Researcher: This site on an SCP2 domain-containing protein from Actinomycetota mixes acidic, basic and hydrophobic side chains, and an antibody Fv has to accommodate them all at once.

The target: MASTQELIATAVERFQADVPALANLKLVFQLDLRGRGDVQMFRVAVPGPEISKGLADDARVTVEMPRSHFNELAADGKAKHYREAYEAGQIKVSGDPGIQKLIAQVLAKHEQREHTRKVH

The starting Fv: VH: QVQLVQSGAEVKKPGASVKVSCKASGYTFTDSDIHWVRQAPGQGLEWMGRIYPGFPRTKYAPRLQDRVTMTRDTSTSTVYMELSSLRSEDTAVYYCARLRTEGPNPEDRRSYWGQGTTVTVSS VL: DVVMTQSPLSLPVTLGQPASISCKSSQSVYDLIGEAQLNWFQQRPGQSPRRLIYKMSNRDSGVPDRFSGSGSGTDFTLKISRVEAEDVGVYYCMQDLQPLLTFGQGTRLEIK

Computed backbone of the complex, before any changes:
Amino acid sequence: MASTQELIATAVERFQADVPALANLKLVFQLDLRGRGDVQMFRVAVPGPEISKGLADDARVTVEMPRSHFNELAADGKAKHYREAYEAGQIKVSGDPGIQKLIAQVLAKHEQREHTRKVH
Amino acid sequence: QVQLVQSGAEVKKPGASVKVSCKASGYTFTDSDIHWVRQAPGQGLEWMGRIYPGFPRTKYAPRLQDRVTMTRDTSTSTVYMELSSLRSEDTAVYYCARLRTEGPNPEDRRSYWGQGTTVTVSS
Amino acid sequence: DVVMTQSPLSLPVTLGQPASISCKSSQSVYDLIGEAQLNWFQQRPGQSPRRLIYKMSNRDSGVPDRFSGSGSGTDFTLKISRVEAEDVGVYYCMQDLQPLLTFGQGTRLEIK
């Protein structure tokens, strides 16, 4: 059974492969995985990824989601599945608003390209 | 306090393999990449690859990817770089380094290098 | 691969005088946030390299403030405001925007 840290690394690598423009994003984010009565906190440095447990005092953004949803998305999720979870309120993002806007723009452009390919 | 200590010099024949070790101390070993950089006599620096010791994850320079393997042993906080099918052109000093640019502390945003390991490939 | 090209390759300098080393990248080394992933290293004779500058203009801890980095576009500069005897060595630029790191060919600084 893969550890949570191993799942995070796999999910980051898949997300970077799915959205190649994100390979040029170099930052630290905090990932909070909320379970029953606890929160697992991770410092994630990308593109790496480098992952450690605990608070990330140098994080530019914080991503929070239920641990069960993360486990499902990390198994085979694409960028659009993360966006859908975000829009449904399952993923919450806080921190630097400029970075949040930039990432949102990159993801939106990626999904438009994917939509055009699938329609044709 | 962060320290990277490498294994000693090696003399090898063409076609052999070499395995250089790099023992890390003074930080949490699994938190950061370790890079390998080599320098042939009188030449510049060449990046060979890196290993993230956590799982591990590796990335190799394309020129070397068929011949280089990086591994780690978490119980001894040691990374290894193995280069196979040695040629005279592989004669160099081999360095391990931690090259973080992120982290909560100033010491996280400072480079740390091993002392270098001389590998001589001669017939 | 991102090719890093340094000039000059040899730099004789009078002690106490300024020095300037140029590095050009074959493509942008700016990340999505707009930070240049451009580093400078120093290697003194017989020693391991050490980083002086990361992200174009940030000094590593313990690096004297006579070292500074700047740049725009694909052009980057390392400056030493007053060269001291211990500054003899080879200086390398390096990009780490991509996971495949590439160094410049080096600039040998000597006291004339």

Modeller: Every structure and outcome here is predicted, and none is measured. Binder residues are marked heavy or light, and the rest are the target's. Numbering runs sequentially along each chain, not by an antibody scheme.

Researcher: How does light Leu32 to Glu with light Gln37 to Arg compare with the start?

Modeller: It is predicted to bind far more weakly. In CDR-L1, light Leu32 rests against Leu25 and Val106, while light Gln37 hydrogen-bonds to Lys26. The variant has no reliable structure, but a charge among hydrophobic groups and an arginine beside a lysine could both be costly. The start remains the running best.

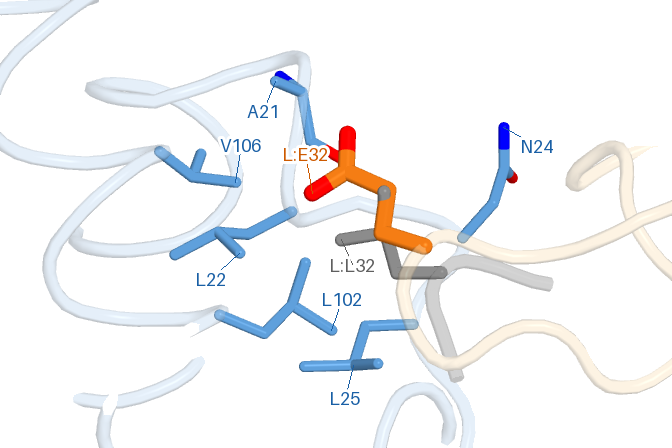
Light Leu32 to Glu near target Leu25 and Val106, with the old side chain gray, the new one orange and target residues blue. Each close-up shows one of several predicted models, with close polar atoms joined by dashes; the description keeps to bonds found in a majority of the models.

Researcher: Briefly, what does heavy Asp33 to Asn do?

Modeller: It greatly improves predicted binding and becomes the running best. The CDR-H1 aspartate sits close to another acid, Glu50. Asparagine keeps the backbone hydrogen bond to Glu50 and adds one from its side chain, so an attraction probably replaces a repulsion. Elsewhere, heavy Arg57 gains a salt bridge to Glu6, and light Gln37 loses its hydrogen bond to Lys26.

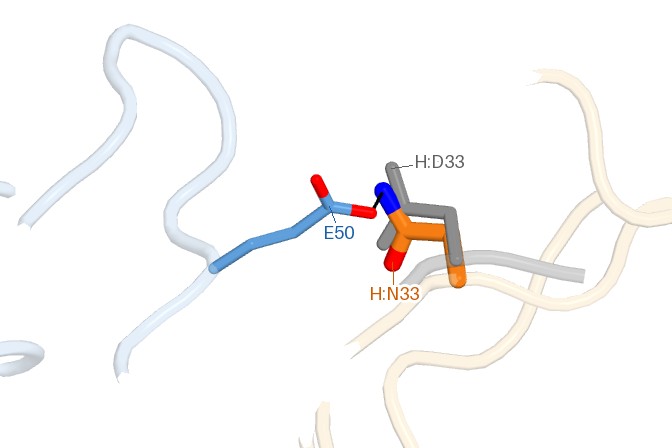
Heavy Asp33 to Asn beside target Glu50.

Researcher: What is the effect of heavy Gly103 to Glu with light Asp96 to Phe?

Modeller: Neutral, by prediction, so neither is kept. In CDR-H3, heavy Glu103 loses glycine's backbone hydrogen bond to Asp58, while light Phe96 in CDR-L3 retains one to Lys26. New hydrogen bonds, from heavy Ser32 to Glu50 and heavy Glu102 to Arg43, may offset the loss.

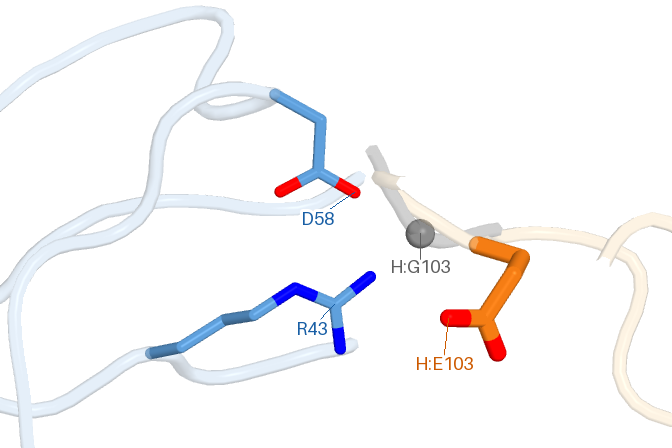
Heavy Gly103 to Glu near target Arg43 and Asp58.

Researcher: Would heavy Tyr52 to Ser with light Gln37 to His be an upgrade?

Modeller: No, a predicted downgrade. Heavy Tyr52 in CDR-H2 lies against Glu50 and hydrogen-bonds to the Ile51 backbone, whereas serine only grazes Pro49. The side-chain bond from heavy Asn33 to Glu50 also goes. Light His37 still contacts Lys26, so the missing tyrosine is the likelier cause, though this step does not isolate it.

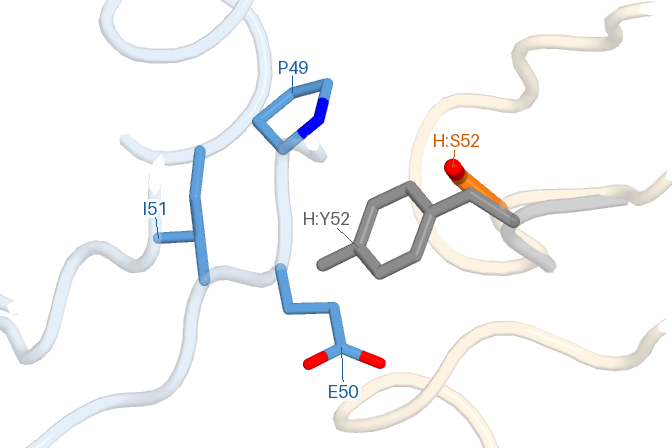
Heavy Tyr52 to Ser near target Pro49, Glu50 and Ile51.

Researcher: Heavy Phe55 to Ile with heavy Glu102 to Asp: tighter, looser or the same?

Modeller: Tighter in the model, and both carry forward. Heavy Ile55 in CDR-H2 still covers Gln5 and Glu6 on a helix but gives up Ala9 and Ile51, and heavy Arg57 loses its bridge to Glu6. Heavy Asp102 in CDR-H3 stays against Val28 and gains a salt bridge to Arg43, despite lying near Glu50 and Asp58. That bridge may outweigh the losses, but neither mutation can take sole credit.

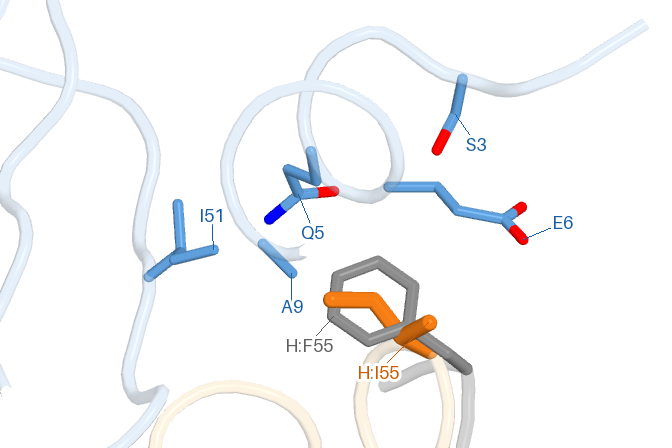
Heavy Phe55 to Ile near target Gln5, Glu6, Ala9 and Ile51.

Researcher: Does heavy Tyr52 to Ser with heavy Arg57 to Leu make the binder weaker or stronger?

Modeller: Far weaker, as computed. Serine again forfeits the tyrosine's contacts. Heavy Leu57, in the same loop, still touches Glu13 and Pro49 but cannot reproduce arginine's salt bridge to Glu13 or hydrogen bond to Thr10. Both losses plausibly contribute.

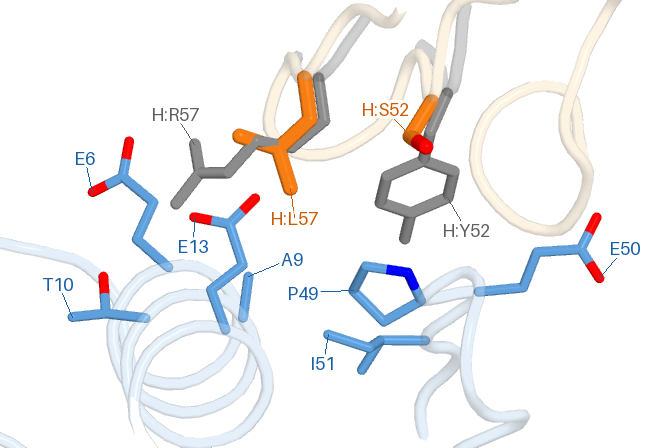
Heavy Arg57 to Leu and heavy Tyr52 to Ser near target Thr10, Glu13, Pro49 and Glu50.

Researcher: How does heavy Tyr52 to Val alone compare with the running best?

Modeller: It is expected to bind far more weakly. Valine hardly reaches Pro49 and has no hydroxyl to offer Ile51, and heavy Asn33 loses its side-chain bond to Glu50. Hydrophobic character alone seems insufficient here.

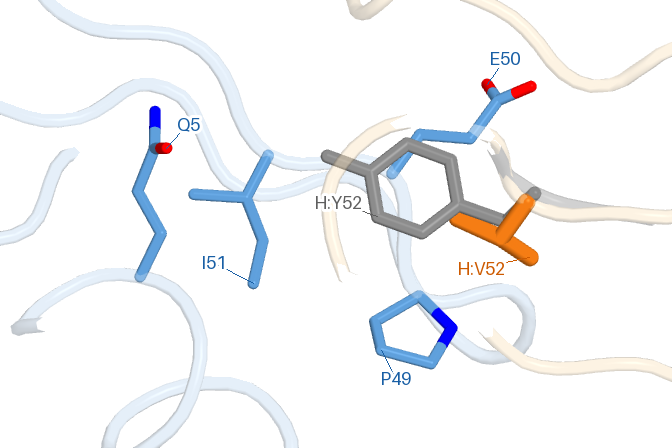
Heavy Tyr52 to Val near target Pro49, Glu50 and Ile51.

Researcher: Briefly, heavy Asn33 to Glu with light Glu35 to Thr?

Modeller: That impairs predicted binding. Heavy Glu33 puts negative charge back beside Glu50 and loses the side-chain hydrogen bond, while heavy Arg57 lets go of Thr10. Light Thr35 in CDR-L1 loses only a marginal contact with Arg60, so renewed repulsion is the likelier explanation.

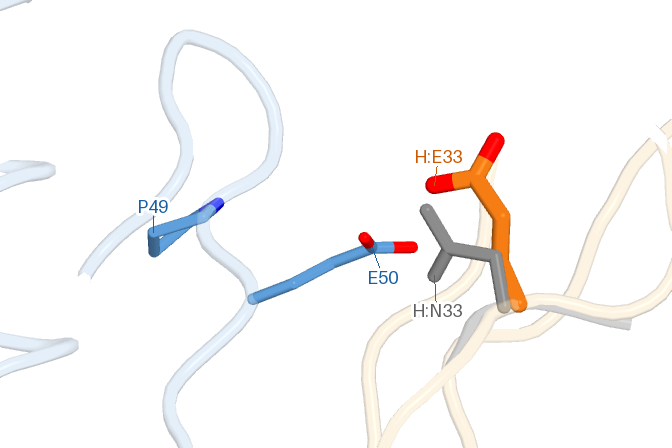
Heavy Asn33 to Glu beside target Pro49 and Glu50.

Researcher: What is the effect of heavy Asp31 to Met with light Asp31 to Tyr?

Modeller: Strongly negative in the prediction. Heavy Asp31 in CDR-H1 leans on Ser52, and light Asp31 in CDR-L1 on Lys26. The variant cannot be placed with confidence, so contacts do not explain the drop.

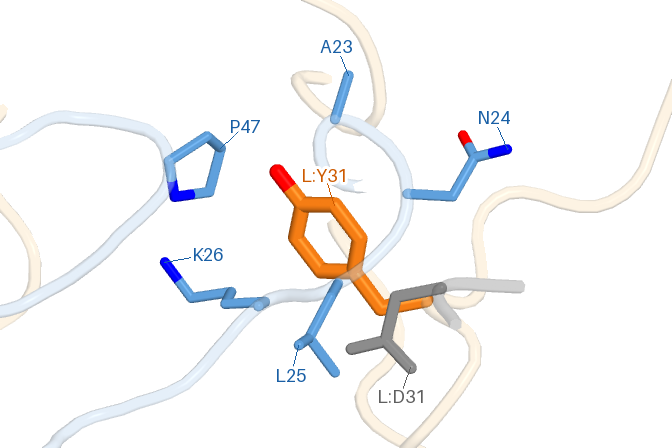
Light Asp31 to Tyr near target Asn24, Leu25 and Lys26.

Researcher: Suppose we change heavy Ile55 to Phe and light Ile33 to Gly. An upgrade?

Modeller: More of a wash, as modelled, and neither is kept. Heavy Phe55 regains Ala9 and Ile51, while light Gly33 in CDR-L1 gives up isoleucine's packing against Leu25, Leu27 and Ile99. Light Asp31 also gains a hydrogen bond to the Lys26 backbone. These effects may cancel, or each may be small.

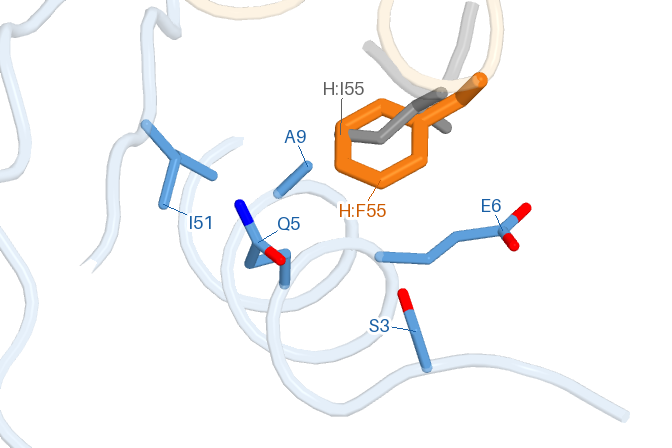
Heavy Ile55 to Phe near target Gln5, Glu6, Ala9 and Ile51.

Researcher: What is the verdict on heavy Tyr52 to Gly?

Modeller: Far looser predicted binding. The packing against Pro49 and Glu50 and the hydrogen bond to Ile51 all disappear, and glycine makes no lasting contact. The position apparently needs the tyrosine's reach.

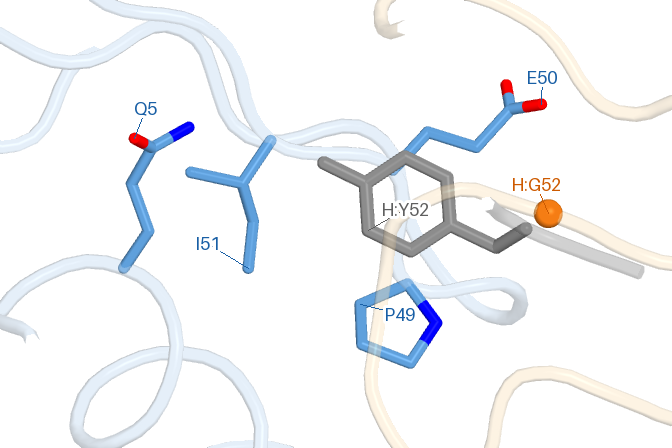
Heavy Tyr52 to Gly near target Pro49, Glu50 and Ile51.

Researcher: Does light Glu35 to Asp weaken or strengthen binding?

Modeller: Neither; it is predicted to be about equivalent, and the running best stands. Glutamate only brushes Arg60 and the shorter aspartate has no steady partner, so there is probably little to lose.

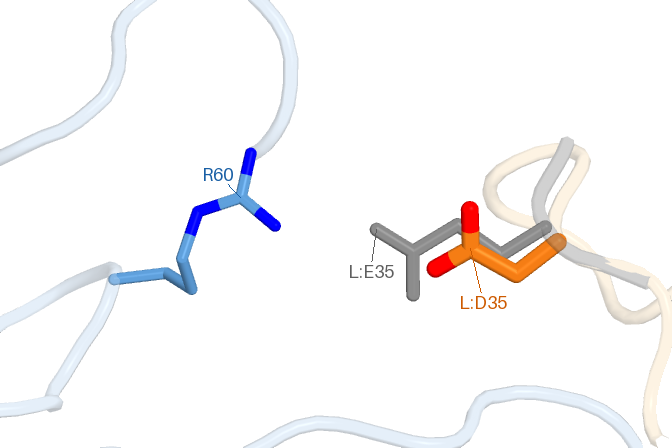
Light Glu35 to Asp near target Arg60.

Researcher: How does heavy Ser32 to His with heavy Asn33 to Thr compare?

Modeller: It is predicted to bind more tightly and becomes the running best. Heavy Ser32 scarcely meets Glu50, but histidine hydrogen-bonds to it, and heavy Thr33 preserves both of asparagine's bonds. Surrounding that carboxylate with donors may explain the pair's gain. Heavy Pro104 also settles against Asp58 and light Gln37 bonds to Lys26 again, although heavy Arg57 loses its bond to Thr10.

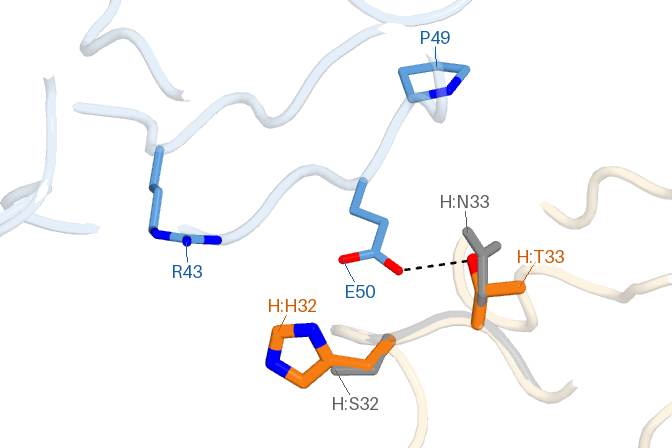
Heavy Asn33 to Thr and heavy Ser32 to His near target Arg43, Pro49 and Glu50.

Researcher: Briefly, heavy Tyr52 to Val with heavy Gly103 to Ala?

Modeller: That severely impairs modelled binding. Heavy Val52 touches Glu50 but lacks the bond to Ile51, heavy Ala103 loses the backbone bond to Asp58, and heavy His32 loses its bond to Glu50. A new salt bridge from heavy Arg100 to Glu50 apparently cannot compensate.

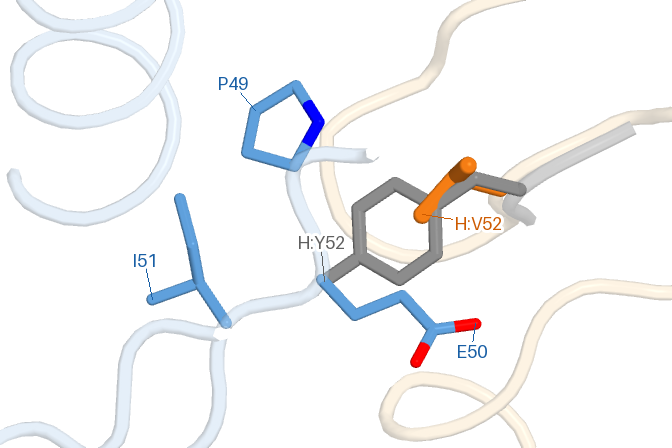
Heavy Tyr52 to Val beside target Pro49, Glu50 and Ile51.

Researcher: Heavy Asp102 to Leu?

Modeller: Negative, by prediction. Leucine lies against Leu27 and Val28 and removes the charge near Glu50 and Asp58, but it sacrifices the salt bridge to Arg43. This single mutation suggests that the bridge is worth more than the added packing.

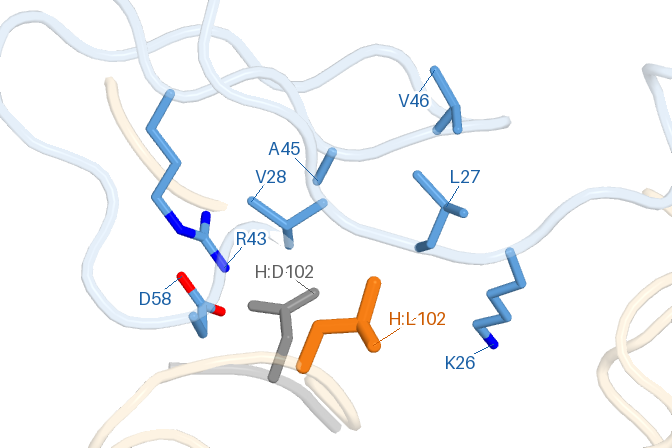
Heavy Asp102 to Leu near target Leu27, Val28, Arg43 and Asp58.

Researcher: Which design is best overall?

Modeller: The one carrying heavy Ser32 to His, heavy Asp33 to Thr, heavy Phe55 to Ile and heavy Glu102 to Asp, with the light chain unchanged. It is predicted to bind far better than the start, and its interface is modelled with confidence.

Its sequence: VH: QVQLVQSGAEVKKPGASVKVSCKASGYTFTDHTIHWVRQAPGQGLEWMGRIYPGIPRTKYAPRLQDRVTMTRDTSTSTVYMELSSLRSEDTAVYYCARLRTDGPNPEDRRSYWGQGTTVTVSS VL: DVVMTQSPLSLPVTLGQPASISCKSSQSVYDLIGEAQLNWFQQRPGQSPRRLIYKMSNRDSGVPDRFSGSGSGTDFTLKISRVEAEDVGVYYCMQDLQPLLTFGQGTRLEIK

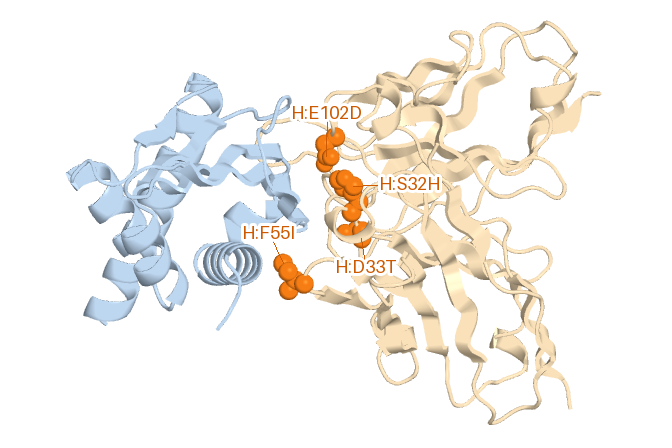
The final complex, with the target pale blue, the binder pale orange and side chains that differ from the start as orange spheres.

Researcher: So what does this target want from a binder?

Modeller: The predictions favor hydrogen-bond donors around Glu50, such as heavy Asn33 or heavy His32 with heavy Thr33, and above all heavy Tyr52, whose ring covers Glu50 while its hydroxyl reaches the Ile51 backbone. They also favor heavy Asp102 opposite Arg43. Paired mutations give less certain support to heavy Arg57 against Glu13, hydrophobic light Leu32 against Leu25 and Val106, and light Gln37 beside Lys26. They argue against an acid at heavy position 33, a small side chain at heavy position 52, and trading the Arg43 salt bridge for hydrophobic contact.